# Reshaping a minibinder for a divalent ion tolerance protein

The target is a divalent ion tolerance protein from Alphaproteobacteria.

Target sequence: MSITTNFFLAYITTKNEEEALTLANFAVEKNLAACGNIFPKMKSVYKWNKKLQNDDETLLILKTNSSKYPLLKKLIKEKHSYEVPCILKIPIDDGNKEYLKWIDDSLI

Starting binder sequence: GHHSNMTEEEMEEFVDRRIDAALRAARRKAKGKKSKEEQEEIIEEALYRAFDRVNEELEELLSN

A model of the two together, with the target as the first chain:
Amino acid sequence: MSITTNFFLAYITTKNEEEALTLANFAVEKNLAACGNIFPKMKSVYKWNKKLQNDDETLLILKTNSSKYPLLKKLIKEKHSYEVPCILKIPIDDGNKEYLKWIDDSLI
Amino acid sequence: GHHSNMTEEEMEEFVDRRIDAALRAARRKAKGKKSKEEQEEIIEEALYRAFDRVNEELEELLSN
Repeated sequence: MSITTNFFLAYITTKNEEEALTLANFAVEKNLAACGNIFPKMKSVYKWNKKLQNDDETLLILKTNSSKYPLLKKLIKEKHSYEVPCILKIPIDDGNKEYLKWIDDSLI
Repeated sequence: GHHSNMTEEEMEEFVDRRIDAALRAARRKAKGKKSKEEQEEIIEEALYRAFDRVNEELEELLSN
């Protein structure tokens, strides 16, 4: 239970692949995310006004750490085309230690 | 100084205040321009620089 740098995935849905790439490029260029993964074909199923909806969207996953996540979240909110974007923080409990170190090094 | 104890909520508030202030200033400057494209460029450029500035400030605060 010691204090350590925590790693996170930022789970973000976007309107399309172009938006996901724009956000990912900005985040990586600004050293707010070490990398981004873009999944261009996603079906979103949800209720809106008590009616079932089906949408085509894109999934963006950004890899970051606890020190950069607050600014990353703000960047996504300010540049996202949706007024209320899906931005979720998912903790990375464990992983390849050399890869996690690479994430930290990429964010300096 | 001792700044290594910022909580996630404190970092989020720090970020929000500074980015929102930069946006407000950029919007005031943009009001003096004739076209929507010029206004958007001013806001985007200010936002781009503000993220750099806040990122640096956070790094300094968290490293002390």

All structures and binding outcomes here come from computation, and none has been measured.

## The helix faces along target Lys30 and Lys74

What happens when the binder takes Glu12 to Met, Asp16 to Tyr and Phe51 to Met? The mutant is predicted to impair binding severely, so the starting design remains the running best. Originally, Glu12 and Asp16 form salt bridges with target Lys73 and Lys74, while Phe51 nestles among target Phe26, Leu71, Lys74 and Leu75. The mutant cannot be placed reliably, and losing either the charges or the ring could be responsible.

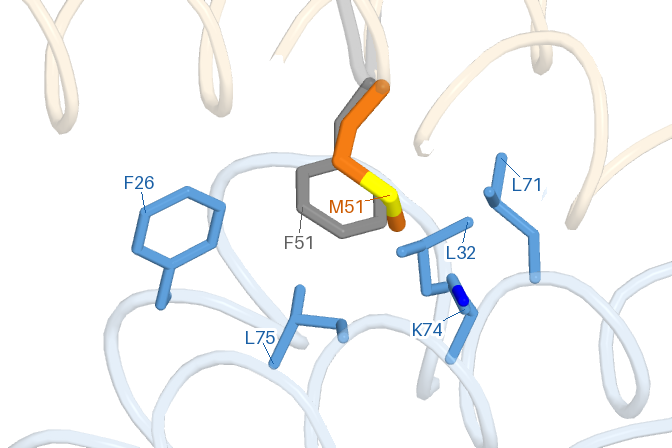
Phe51 to Met overlaid on the earlier pose, with the old side chain gray, the new one orange, and target residues including Phe26, Leu71 and Leu75 blue. These views use one predicted model apiece and draw its polar contacts as dashes; some don't hold up in repeat predictions, and the text doesn't count them.

How do Glu10 to Asp, Tyr48 to Trp and Asp52 to Gly fare? They come out ahead in the prediction and are carried forward. On the second helix, Trp48 keeps tyrosine's contacts with target Phe26 and Lys30, including a backbone hydrogen bond, and also reaches Glu29. Binder Asn55 gains contact with target Leu32. Gly52 gives up a salt bridge to target Lys30, and position 10 has no lasting partner. The broader ring may outweigh the lost bridge, though its effect is not isolated.

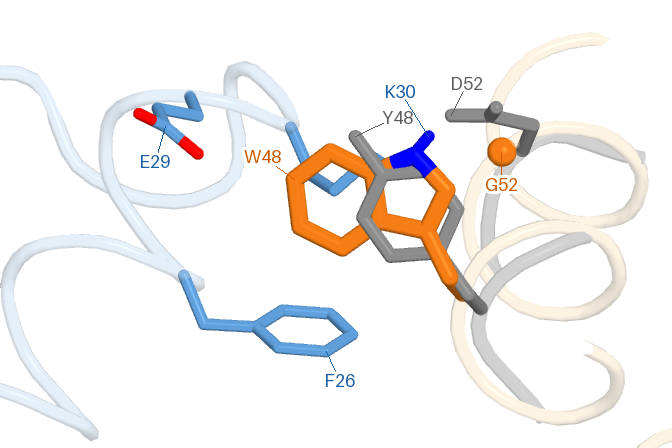
Tyr48 to Trp and Asp52 to Gly beside target Phe26, Glu29 and Lys30.

What about Trp48 to Tyr, Asn55 to Asp and Glu59 to Asp? This mutant greatly underperforms the running best in silico. Tyr48 no longer reaches target Glu29. Both aspartates pair with target Lys68, but position 55 loses its contact with target Leu32 and its hydrogen bond to the Lys30 backbone. Aspartate lacks asparagine's hydrogen-donating amide, which may explain part of the drop.

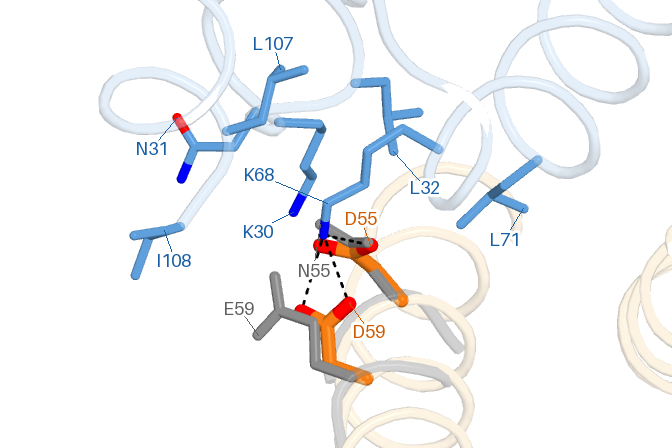
Asn55 to Asp and Glu59 to Asp near target Lys30, Leu32, Lys68 and Leu71.

Where do Ile19 to Gln, Glu44 to Arg and Phe51 to Leu lead? The mutant falls far behind in the prediction, with no dependable bound arrangement. Ile19 had rested against target Leu71 and Lys74, and Glu44 had paired with target Lys79. Added polarity at 19, charge repulsion at 44 and a smaller side chain at 51 are all plausible costs.

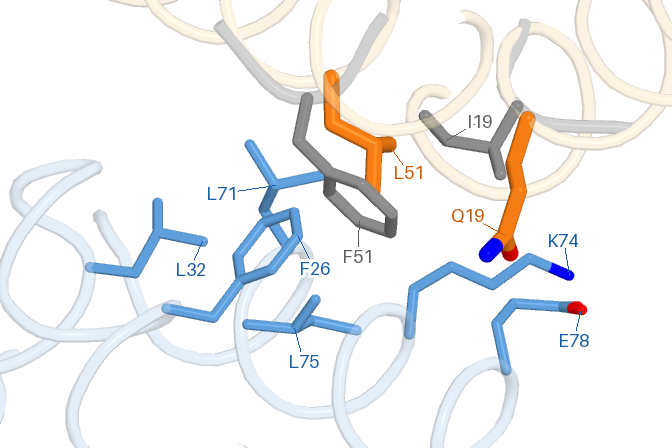
Phe51 to Leu and Ile19 to Gln overlaid on the earlier pose, near target Phe26, Leu71 and Lys74.

What comes of Val15 to Ile, Phe51 to Ile, Val54 to Ile and Leu62 to Tyr? Together they are predicted to be strongly deleterious. Positions 15, 54 and 62 keep their partners, but Ile51 trades target Phe26 and Lys74 for Lys30. Binder Ile19 also slips off target Leu71, and binder Asn55 sits less snugly against target Leu32 and Lys68. A branched side chain may fill the flat ring's space poorly.

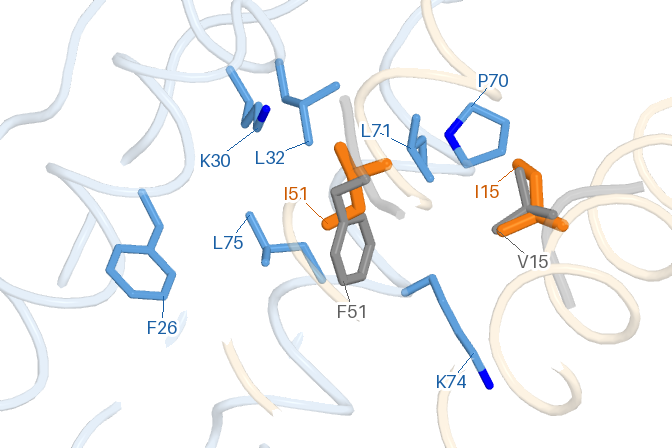
Phe51 to Ile and Val15 to Ile with target Phe26, Pro70, Leu71 and Lys74.

How does the binder respond to Asp16 to Gln, Trp48 to Glu and Val54 to Ile? The combination is predicted to be very harmful, and its placement is uncertain. Gln16 removes a charge that complemented target Lys74. Glu48 replaces a broad ring with an acid, which might cover target Phe26 poorly and repel neighbouring Glu29.

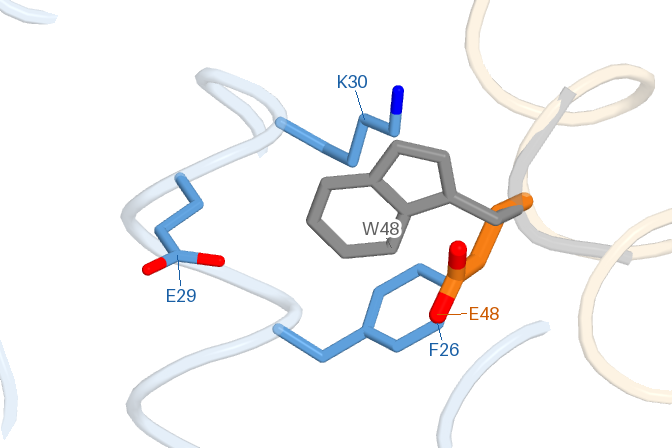
Trp48 to Glu overlaid on the earlier pose, beside target Phe26, Glu29 and Lys30.

## The binder's N-terminal loop and the patch around target Leu71

Does Thr7 to Leu, in a binder loop, make a difference? It underperforms by a wide margin in silico. Neither side chain touches the target consistently, so the contacts do not explain this result.

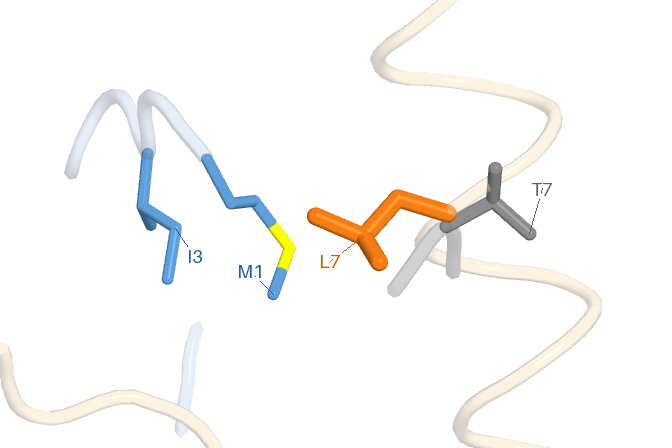
Thr7 to Leu with target Met1 and Ile3.

What does Asn55 to Tyr do alone? It is predicted to impair binding sharply, leaving no trustworthy model of the complex. Asn55 had hydrogen-bonded to the target's Lys30 backbone and Lys68 while tucked against Leu32 and Leu71. Tyrosine is probably too bulky to reproduce that geometry, and the earlier aspartate mutant also fits a preference for a compact amide.

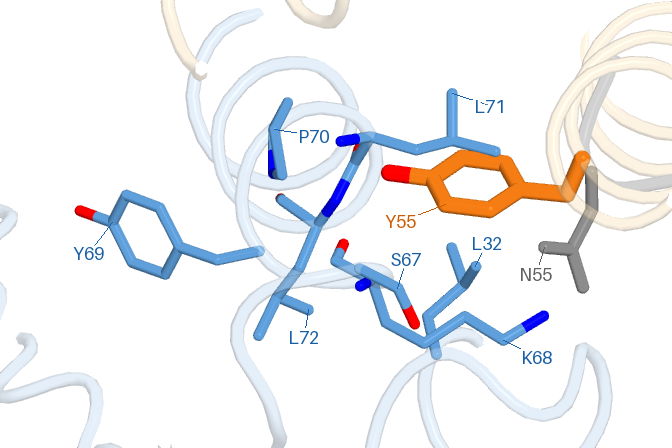
Asn55 to Tyr overlaid on the earlier pose, among target Leu32, Lys68 and Leu71.

And Leu62 to Phe, near the end of the second helix? This substitution comes out far behind in the prediction. Both side chains lie against target Ser67, and binder Leu58 even gains contact with target Leu71. The contacts offer no clear reason for the decline.

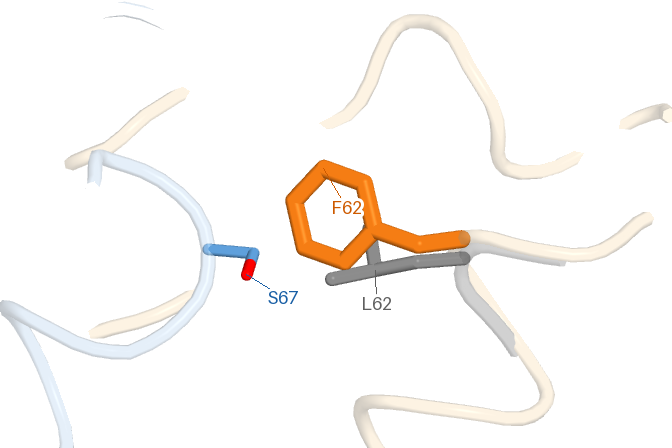
Leu62 to Phe beside target Ser67.

How does Val15 to Ile behave by itself? It is predicted to be beneficial and joins the running best. On the first helix, Ile15 meets the same target residues as valine: Pro70, Leu71 and Lys74. Target Leu71 gains binder Leu58 as a neighbour and loses Ile19. The extra carbon may improve the local fit, which suggests that the earlier mutant containing Ile15 suffered from its accompanying substitutions.

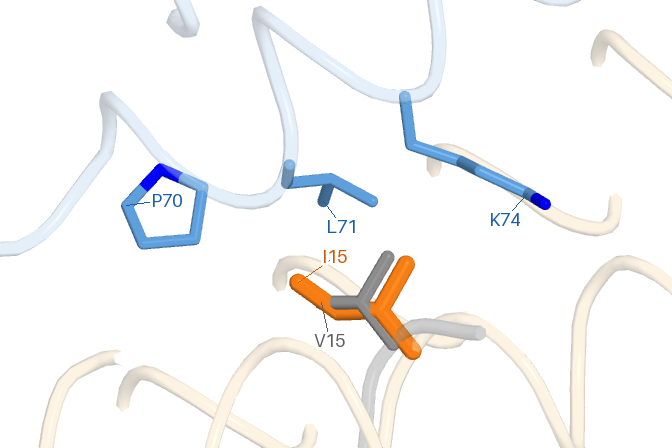
Val15 to Ile against target Pro70, Leu71 and Lys74.

## The charged rim and the loop between the binder's helices

What follows from Glu12 to Trp, Ile19 to Met, Leu23 to Glu and Glu44 to Pro? The set is predicted to be highly deleterious, and no convincing docked structure emerges. It removes the acids that paired with target Lys73 and Lys79 and alters a side chain lying against Lys74. Glu23 may also repel target Glu78, where leucine had rested, and proline could distort the second helix.

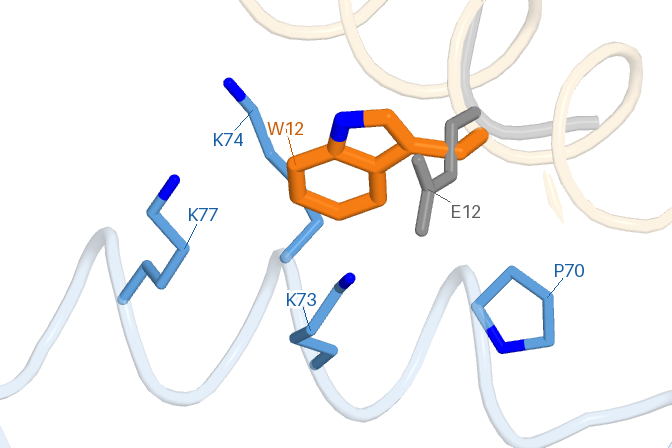
Glu12 to Trp overlaid on the earlier pose, near target Pro70, Lys73 and Lys74.

How about Asp16 to Asn, Leu23 to Tyr and Val54 to Arg? This mutant heavily underperforms in silico, with its position on the target unresolved. Asn16 cannot keep the salt bridge to target Lys74, Tyr23 adds bulk near target Glu78, and Arg54 puts a long, charged chain where valine met the target's nonpolar Leu71. Any of these could contribute.

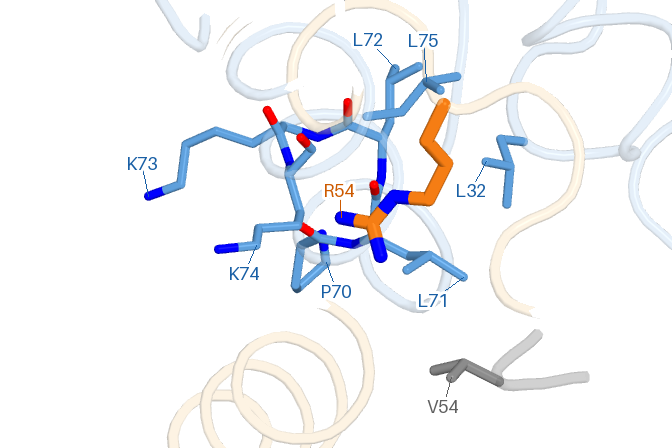
Val54 to Arg overlaid on the earlier pose, near target Leu32, Pro70 and Leu71.

What is the effect of Glu59 to Val? It is predicted to be harmful, though less so than the preceding mutant. Glutamate lies along target Lys68 and forms a salt bridge with it, whereas valine only grazes it. Since nothing else is substituted, the result suggests that this pairing is useful.

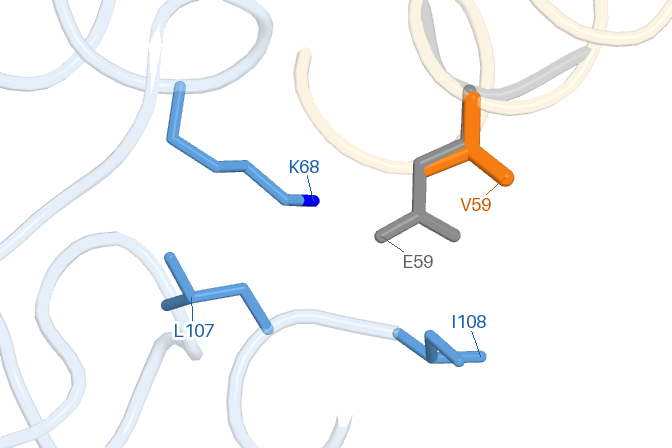
Glu59 to Val with target Lys68, Leu107 and Ile108.

What do Glu13 to Arg, Glu37 to Lys, Leu47 to Met and Glu59 to Asp do together? The mutant outperforms the running best in silico and replaces it. Leu47 merely brushed target Phe26 and Lys79, while the longer, flexible methionine settles against both and against Glu78. Asp59 keeps the salt bridge to target Lys68 despite less packing. Positions 13 and 37 have no persistent target contact before or after. Met47 is an appealing explanation, but the other substitutions, including their shift in overall charge, may matter too.

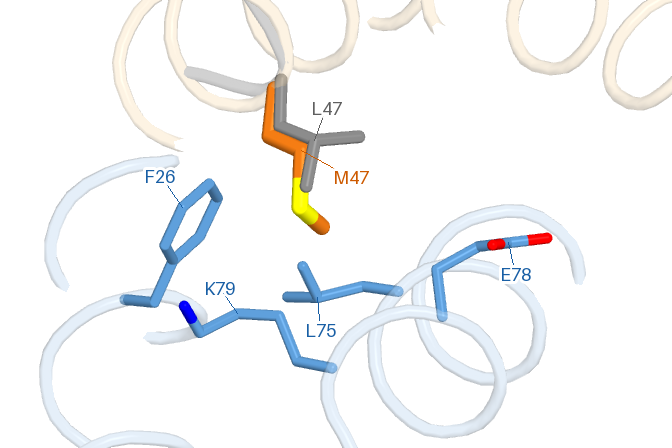
Leu47 to Met among target Phe26, Leu75, Glu78 and Lys79.

How do Asp20 to Glu, Phe51 to Glu and Asp59 to Tyr compare? They are predicted to impair binding greatly, and the new contacts cannot be assigned reliably. Position 20, previously paired with target Lys74, stays acidic, but Tyr59 removes the charge facing target Lys68. Glu51 would bury an acid in a largely hydrophobic patch, which is usually costly.

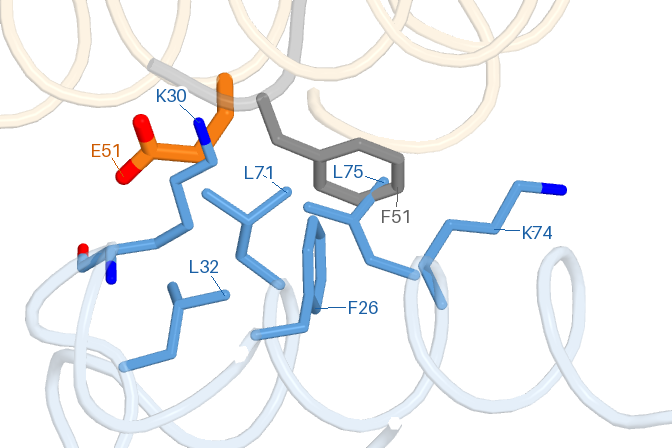
Phe51 to Glu with target Phe26, Leu71, Lys74 and Leu75.

Does Lys33 to Thr, in the loop joining the binder's helices, change anything? It is predicted to be roughly neutral and is not carried forward. That fits a position where neither side chain steadily engages the target.

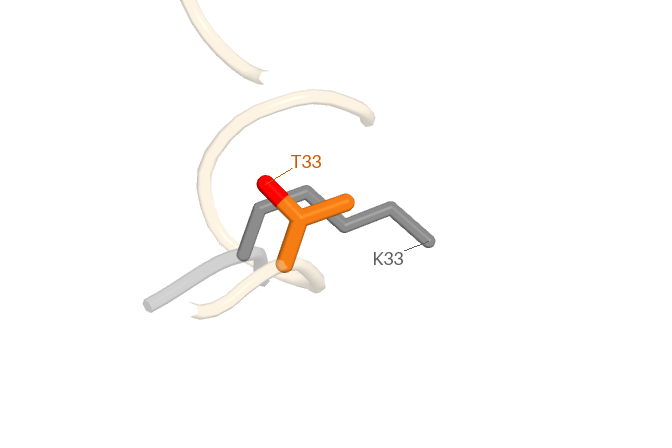
Lys33 to Thr, with no target residue close enough to draw.

## The whole interface

The best design overall comes out far ahead of the start in the prediction, with a confidently modelled interface. It carries Glu10 to Asp, Glu13 to Arg, Val15 to Ile, Glu37 to Lys, Leu47 to Met, Tyr48 to Trp, Asp52 to Gly and Glu59 to Asp.

Final binder sequence: GHHSNMTEEDMERFIDRRIDAALRAARRKAKGKKSKKEQEEIIEEAMWRAFGRVNEELDELLSN

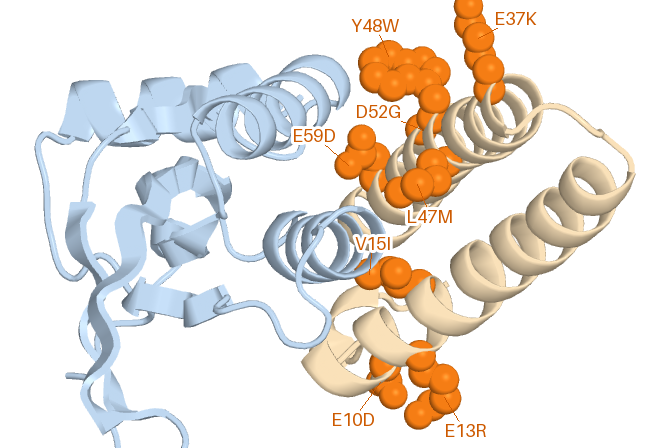
The final complex, with the target pale blue, the binder pale orange and side chains that differ from the start as orange spheres.

The predictions favor a hydrophobic binder face over target Phe26, Pro70, Leu71 and Leu75. It includes isoleucine at 15, flexible methionine at 47, broad tryptophan at 48, phenylalanine at 51 and small, nonpolar valine at 54. Only Ile15 shows its benefit in isolation. Every mutant replacing Phe51 or Val54 falls far behind, though always alongside other substitutions.

Around that face, they favor a compact amide at binder position 55 for hydrogen bonds to target Lys30 and Lys68, and an acid at 59 to meet Lys68. The best design also keeps acids at 8, 12, 16, 20 and 44, opposite the target's Lys89, Lys73, Lys74 and Lys79, while binder Arg27 pairs with target Glu78.

The predictions argue against stripping those acids, placing charges in the hydrophobic face, or putting aromatic rings at 55 and 62. They also disfavor leucine at 7, a reminder that a position without steady target contact is not necessarily free to change.